The binder covers a helical patch of its target, an HTH marR-type domain-containing protein from Bacillales. Tyrosines, a proline and an isoleucine offer surface to pack against, among several glutamates and a few lysines and serines. The binder is a helical minibinder of 93 residues.

Target sequence: MAISKDRSIGFASVRTSKKMSRTINFYLKSYNITSEQWSVLRTLSEHDHISQKELSIRADKDQATLTKILDLLEKSEVIKRKVNPSDRRSFLIMITEKGKKLVEEVAPYLEEIFSKIINGIDEESLHIYLKVLQQIEDNADSLLEDVNN

Starting binder sequence: DRELERFLRRFLARLREFRAALERYGEAARRGDREAIREIKRAYRGAREAFSPLVDDESLRQRYIELRDRDPEASALLREFSRALALARRILQ

Backbone model:
């Protein structure tokens, strides 16, 4: 049994996430995007023509962070924004043809990088890992819900 | 660029084998046929091995990126691989 759940489970989870992010960013340099930019662009490629509010929910990013990412992606011409015809105070976010090409090129490249990251871990262990992550998220959500009640 | 041409030729050949395996064995694999699943996984591994130099070799990767900006066939190759991978996931889930 670990000495402390905080020091074992908590620290290891954060450290692993940081190491994966650094690795992904290193390989994404070839495409001049960050892992956070990729997350937003990938989400938009699956759900085109959506509001920034909907995109923030799907990409799990707050509005301020998402605005900065969208500004960078628009400067790179992989997305664009237009006024929502149904609500002139909001924008619809769209992926461009350049963005679609980038997603299709980067996706298999990142899949191979992730294959290397999980090398030596069997499929059953990865399945259990995903299940455990979901349970931890559900428990965390429940604790925050209880506090607010 | 002989090294890049060799990579593209080898990767294209393995990608074609992977797509052919998906076409030939896909329905049986979706129903759980073990031999069909094994054939798709074998072809997938071959395509993945042929793709690996783009991940492993930064110099080769940069030369590929430069080529695909001006060569529609090189550009289409990664899109075809991306679509084959998506199909394989749907079949084997």
């Amino acid at each position: 049994m670990a000495i402390s759940k905080d020091r074992s489970i908590g620290f290891a989870s954060v450290r692993t996430s940081k190491k994966m992010s650094r690795t992904i960013n290193f390989y994404l340099k070839s495409y001049n995007i960050t892992s956070e930019q990729w997350s937003v662009l990938r989400t938009l490629s699956e759900h085109d023509h959506i509001s920034q509010k909907e995109l923030s929910i799907r990409a799990d990013k707050d509005q301020a962070t998402l605005t900065k990412i969208l500004d960078l992606l628009e400067k790179s011409e992989v997305i664009k924004r237009k006024v929502n015809p149904s609500d002139r105070r909001s924008f619809l976010i769209m992926i461009t043809e350049k963005g679609k090409k980038l997603v299709e090129e980067v996706a298999p490249y990142l899949e191979e990088i992730f294959s290397k990251i999980i090398n030596g871990i069997d499929e059953e262990s990865l399945h259990i890992y995903l299940k455990v992550l979901q349970q931890i998220e559900d428990n965390a959500d429940s604790l925050l819900e209880d506090v607010n009640n | 660029d002989r090294e890049l041409e060799r990579f593209l030729r080898r990767f294209l050949a393995r990608l074609r084998e992977f797509r052919a395996a998906l076409e030939r064995y896909g329905e049986a694999a979706r129903r759980g046929d073990r031999e069909a699943i094994r054939e798709i996984k074998r072809a997938y591994r071959g395509a993945r091995e042929a793709f690996s130099p783009l991940v492993d070799d930064e110099s080769l990767r940069q030369r590929y990126i430069e080529l695909r900006d001006r060569d529609p066939e090189a550009s289409a190759l990664l899109r075809e691989f991306s679509r084959a991978l998506a199909l394989a996931r749907r079949i084997l889930q």

The target's patch joins a stretch around Y27, S30 and Y31 to another running from K101 to K116. Every structure and effect described here is predicted by computer, not measured. Mutations are always in the binder, and each candidate is built from and compared with the working design, the best one so far.

Problem. Binder R61, on helix 3, hydrogen-bonds to target S30 and lies against S30 and Y109. Binder S82, on helix 4, touches target P108. In which direction do R61K and S82A together shift affinity?

Solution. Downward: predicted affinity drops sharply, and the starting design is kept. No reliable bound arrangement emerges. Lysine keeps the charge but lacks arginine's broad, flat tip, and alanine lacks serine's hydroxyl, so either loss could matter.

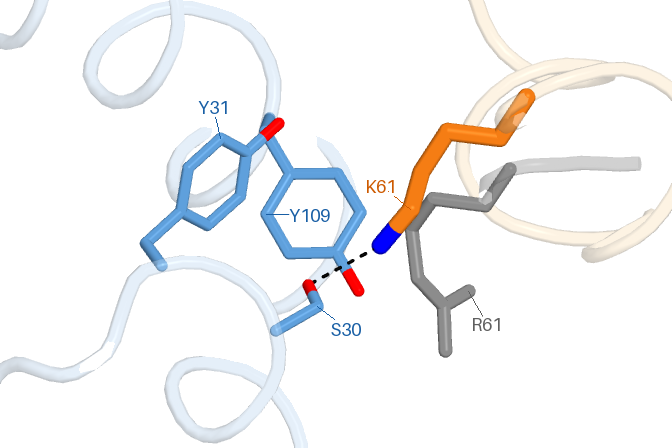
R61K is shown with target S30, Y31 and Y109, with the old side chain in gray, the new one in orange and target residues in blue. These views use one predicted model apiece and draw its polar contacts as dashes; the text counts only contacts that most of the models share.

Problem. Binder R68, on helix 3, forms a salt bridge with target E105, while F81, on helix 4, rests on target P108. Do R68S and F81Y render the binder less effective?

Solution. Yes, it is predicted to be far less effective, and the pair is dropped. The complex is too uncertain to inspect. Serine is short and neutral, so losing the salt bridge is a plausible cause, though this candidate cannot separate the two mutations.

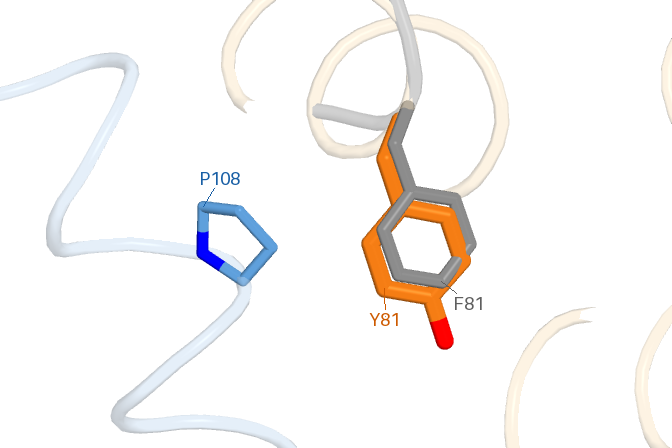
F81Y is laid onto the earlier design's pose beside target P108.

Problem. Binder R48, on helix 2, pairs with target E112, as R68 does with target E105. Do R48E and R68A weaken binding?

Solution. Yes, modelled binding is much weaker, and neither is kept. The binder has no dependable placement. Removing one positive charge and reversing another probably suits this acidic surface poorly.

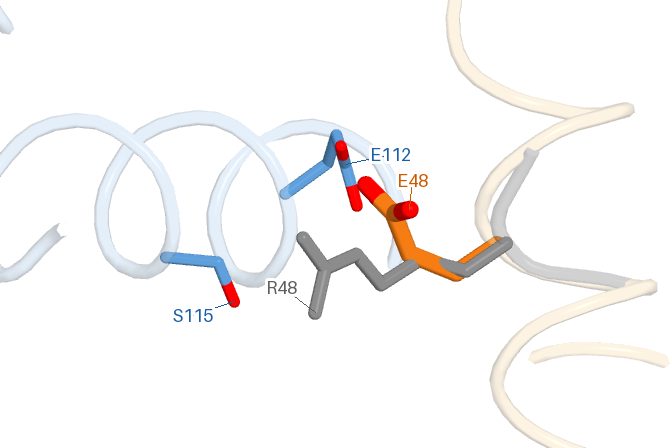
R48E is overlaid on the earlier pose with target E112 and S115.

Problem. Binder L60, on helix 3, makes no consistent contact with the target, whereas R68 leans on target E105 and pairs with its charge. Does the L60F, R68A variant represent an improvement in binding?

Solution. No, it is a large predicted regression and is set aside, with no trustworthy contacts to read. The missing arginine is the likelier culprit, although a bulkier residue at position 60 could disturb the binder itself.

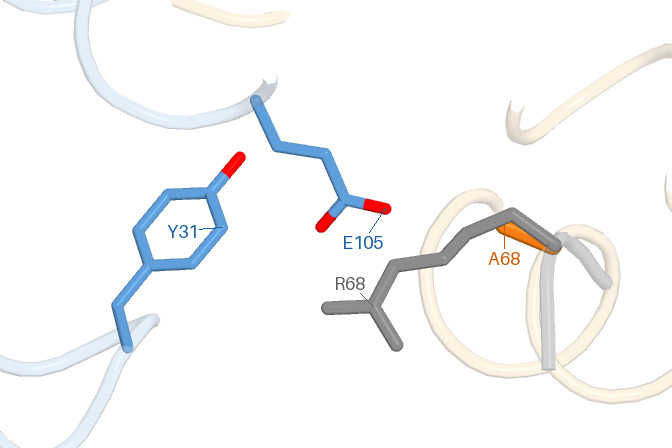
R68A is placed on the earlier pose near target Y31 and E105.

Problem. Binder V55, on helix 2, nestles against target Y109, E112 and K116. Binder Q62, on helix 3, hydrogen-bonds to target S30. How would you characterise the impact of V55L and Q62E on the bound state?

Solution. The computed bound state is strongly destabilised, so the working design stays. Its geometry is left unresolved. Leucine branches farther from the backbone than valine and may fit poorly, while glutamate brings negative charge toward an already acidic partner.

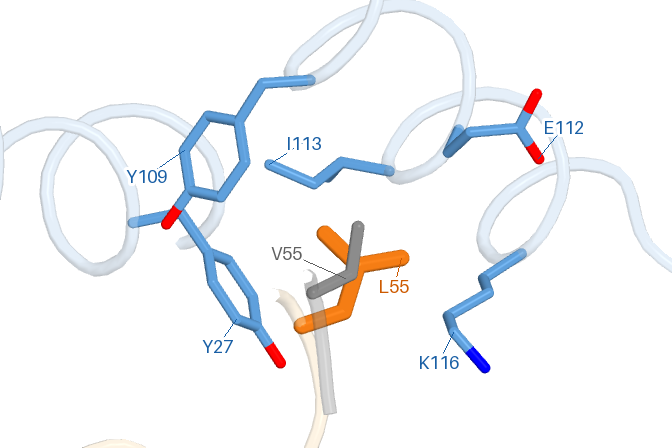
V55L appears among target Y27, Y109, E112, I113 and K116.

Problem. On helix 2, binder Y44 only grazes target S115, and R48 makes its salt bridge to target E112. Are Y44F and R48H a gain-of-affinity pair?

Solution. No, they greatly reduce predicted affinity and are discarded. No clear binding mode remains. Histidine is shorter than arginine and mostly neutral, so it probably cannot replace the salt bridge, but the lost tyrosine hydroxyl may also count.

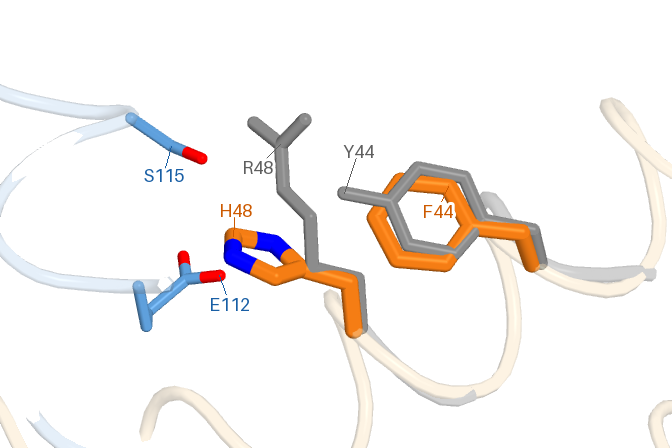
R48H and Y44F are superimposed on the earlier pose with target E112 and S115.

Problem. Binder Y44 lies at the fringe by target S115, and binder E66, on helix 3, has no lasting target contact. Which way do Y44L and E66A move affinity?

Solution. Downward: affinity is expected to fall steeply, and neither carries forward. The binder's position becomes uncertain, and the original contacts do not explain why.

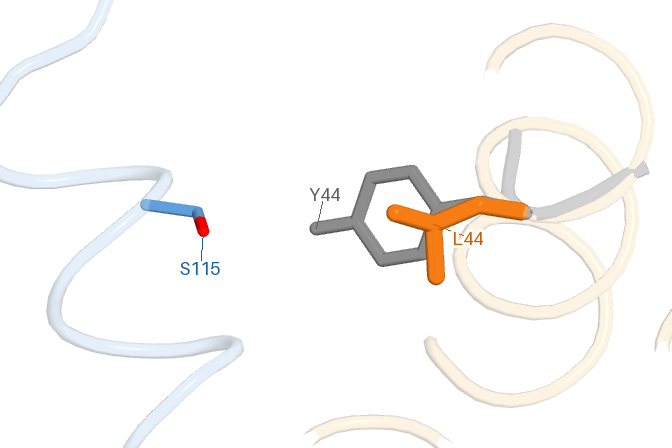
Y44L is laid onto the earlier pose next to target S115.

Problem. On helix 4, binder R83 forms a salt bridge with target E104, and L85 sits against target P108. Do R83Y and L85K make the binder less effective?

Solution. Yes, much less effective in the prediction, so both are left behind. Without a credible complex, the cause is an inference: tyrosine gives up a charge pair, and lysine puts a charge beside the nonpolar proline ring.

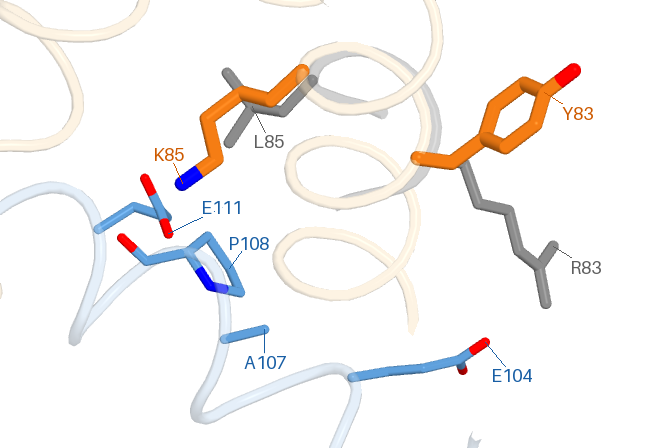
R83Y and L85K are overlaid on the earlier pose with target E104, A107, P108 and E111.

Problem. Binder L54, on helix 2, brushes target Y109, and the ring of F81 meets target P108. Do L54K and F81V weaken binding?

Solution. Yes, computed binding weakens greatly, and the pair is rejected. The binder finds no convincing seat. Valine may be too short to cover the proline as an aromatic ring does, and lysine may spoil a hydrophobic edge.

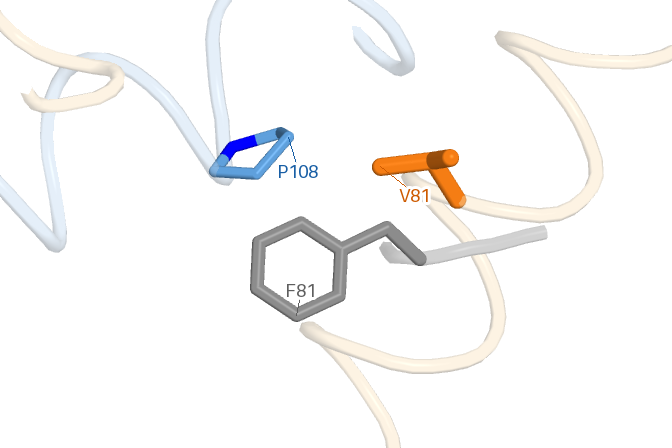
F81V is placed on the earlier pose opposite target P108.

Problem. On helix 4, binder L78 lies along target E105, and R83 pairs with target E104. Is the L78D, R83N variant an improvement in binding?

Solution. No, a severe regression is predicted, and the working design is unchanged. The new contacts cannot be read reliably. Aspartate beside a glutamate, together with the loss of a nearby positive charge, probably turns attraction into repulsion.

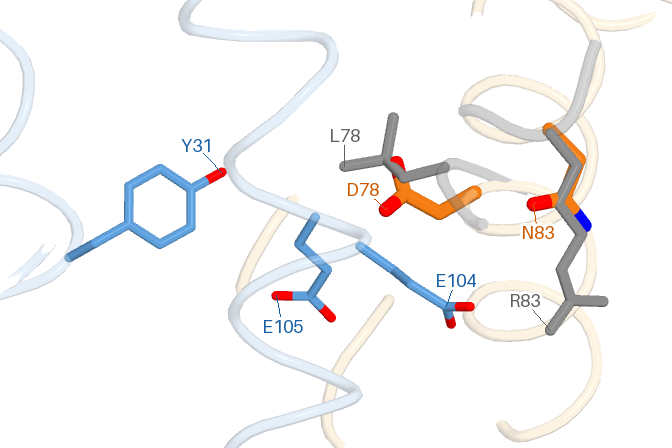
L78D and R83N are superimposed on the earlier pose with target Y31, E104 and E105.

Problem. Binder L85 touches target P108, and R89, farther along helix 4, forms a salt bridge with target E111. What do L85M and R89E do to the bound state?

Solution. Its predicted stability is about the same, so the mutations are not adopted. M85 keeps the contact with target P108 and reaches E111, E89 has no regular partner, and binder R48 gains a hydrogen bond to target S115. The salt bridge from position 89 seems dispensable, unless these gains offset its loss.

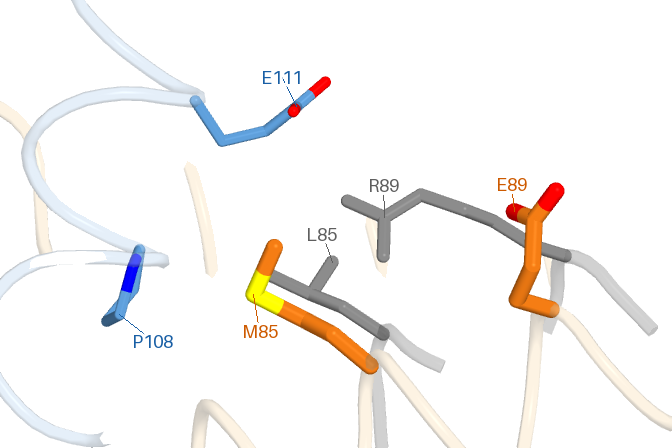
L85M and R89E are shown with target P108 and E111.

Problem. Binder R48 pairs with target E112, and binder R61 contacts target S30 and Y109. Do R48N and R61K bring a gain of affinity?

Solution. No, modelled affinity is far lower, and both arginines stay. No well-defined complex results. Each position has now featured in more than one poor candidate, which suggests that arginine suits both, although neither has been changed alone.

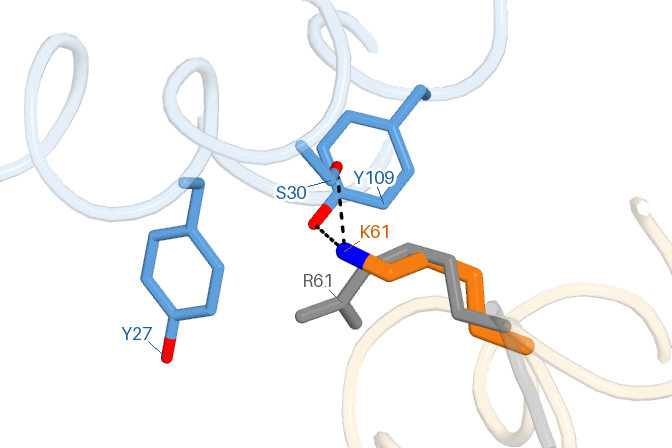
R61K appears with target Y27, S30 and Y109.

Problem. Binder I65, on helix 3, rests against target S30 and Y31, and F81 against target P108. In which direction do I65F and F81Y shift affinity?

Solution. Upward: predicted affinity rises greatly, and this candidate becomes the working design. F65 retains target S30 and Y31 and also reaches Y109, while Y81 stays on P108. Elsewhere, binder S52 gains a hydrogen bond to target K116, V55 meets target I113, and R61 meets target Y27. The hydrogen bond from R61 to target S30 disappears, as do the salt bridges from R79 to target E104 and from R89 to target E111.

The larger ring at position 65 plausibly helps by spanning both stretches of the target, though the credit belongs to the pair. Since Y81 is accommodated here, suspicion for the earlier R68S, F81Y result falls mainly on R68S.

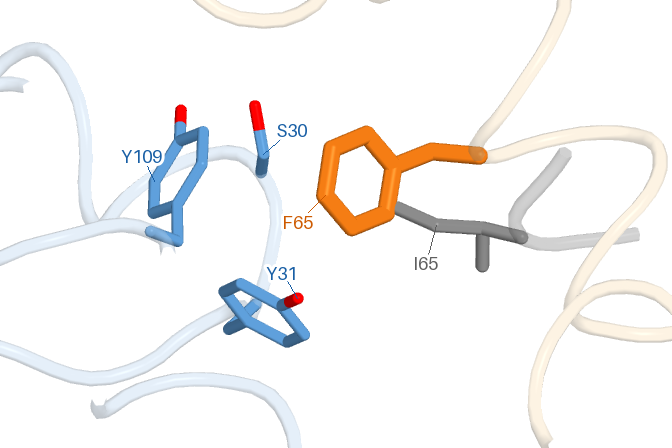
I65F is shown beside target S30, Y31 and Y109.

Problem. Binder V55 now touches target Y27, Y109, E112, I113 and K116, and L78 still lies along target E105. Do V55I and L78M render the binder less effective?

Solution. No, it is predicted to be more effective, and both mutations join the working design. I55 and M78 touch the same target residues as their predecessors, so the contacts alone do not explain the gain. Isoleucine may fill the space better while keeping valine's branching near the backbone, and flexible methionine may settle more easily along the glutamate.

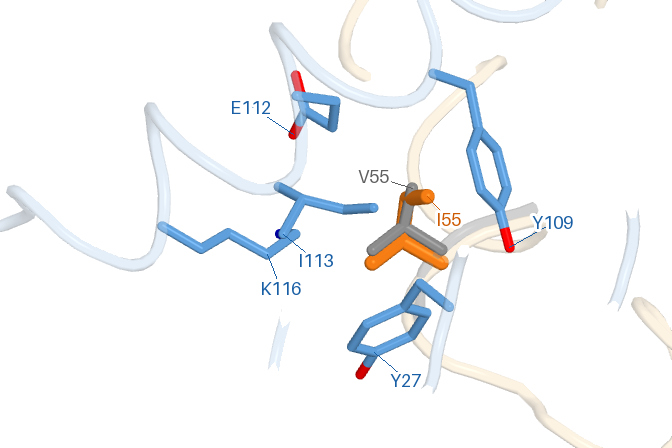
V55I appears among target Y27, Y109, E112, I113 and K116.

Problem. Binder I55 sits among target Y27, Y109, E112, I113 and K116, while R68 touches target Y31 and pairs with E105. Do I55F and R68S weaken binding?

Solution. Yes, predicted binding is far weaker, and the working design holds. The binder cannot be placed with any certainty. Phenylalanine may overfill the site, but R68S has accompanied a large loss before and could be enough by itself.

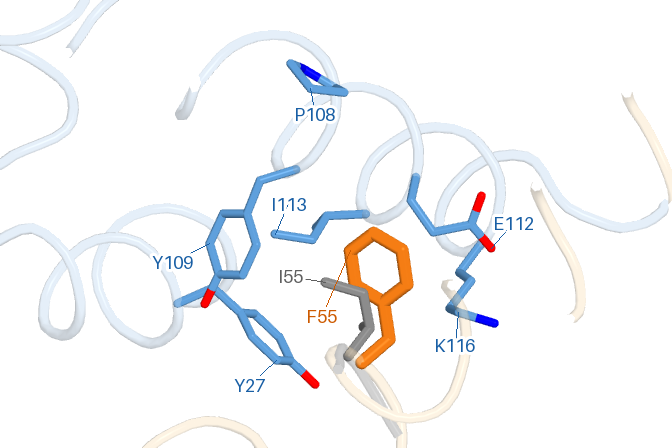
I55F is laid onto the earlier pose with target Y27, P108, Y109, E112, I113 and K116.

Problem. On helix 4, binder S75 scarcely reaches target E105. Binder S82 fits against target E104 and P108 and hydrogen-bonds to the backbone of E104. Does the S75R, S82A variant improve binding?

Solution. No, it is a large computed regression and is not retained. R75 still only skims target E105, and A82 keeps just P108. Binder L54 loses its packing against target Y109, and R79 no longer sits near the like charge of target K101. The missing serine hydroxyl is a reasonable suspect, since alanine's side chain cannot hydrogen-bond, but S75R may contribute.

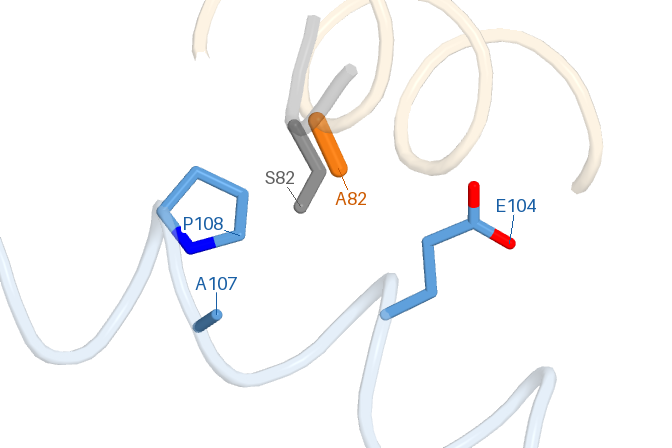
S82A is shown with target E104, A107 and P108.

Problem. Binder F65 spans target S30, Y31 and Y109, and neighbouring R68 contacts target Y31 and E105. Are F65I and R68S gain-of-affinity mutations?

Solution. No, expected affinity falls a long way, and neither is adopted. There is no dependable structure to examine. Helix 3 probably loses both its aromatic reach from position 65 and its salt bridge to target E105.

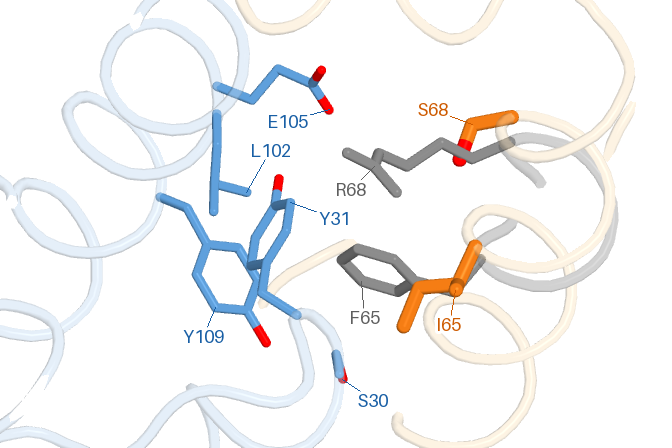
F65I and R68S are overlaid on the earlier pose with target S30, Y31, L102, E105 and Y109.

The best design overall carries V55I, I65F, L78M and F81Y. It is predicted to bind far better than the starting design, and its interface is modelled with confidence.

Final binder sequence: DRELERFLRRFLARLREFRAALERYGEAARRGDREAIREIKRAYRGAREAFSPLIDDESLRQRYFELRDRDPEASALMREYSRALALARRILQ

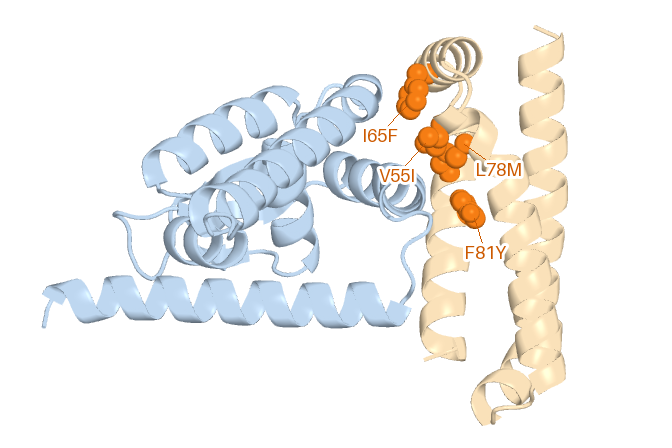
The whole final complex is shown with the target in pale blue, the binder in pale orange and the side chains that differ from the start as orange spheres.

Against this target, the predictions favor a closely fitted hydrophobic centre. Binder F51, L54, I55 and F65 gather around target Y109, with isoleucine at position 55 and an aromatic ring at 65 each reaching both stretches of the patch. Target P108 is covered by an aromatic residue at binder position 81 and a nonpolar one at 85, while M78 lies along target E105.

Around that centre, they favor complementary polar groups: binder arginines at 48, 68 and 83 facing target E112, E105 and E104 respectively, and binder S52 and D56 facing target K116. Arginine at 61 lies against the target's tyrosines, and serine at 82 reaches its backbone. The salt bridge from binder position 89 looks optional.

Because the mutations came in pairs, these preferences are inferences. The predictions argue against removing the arginines at 48, 61, 68 or 83, putting charges at the nonpolar positions 54, 78 or 85, replacing the rings at 65 or 81 with smaller side chains, or losing the hydroxyl at 82. At position 55, leucine and phenylalanine appear only in poor candidates, so isoleucine is the best-supported choice.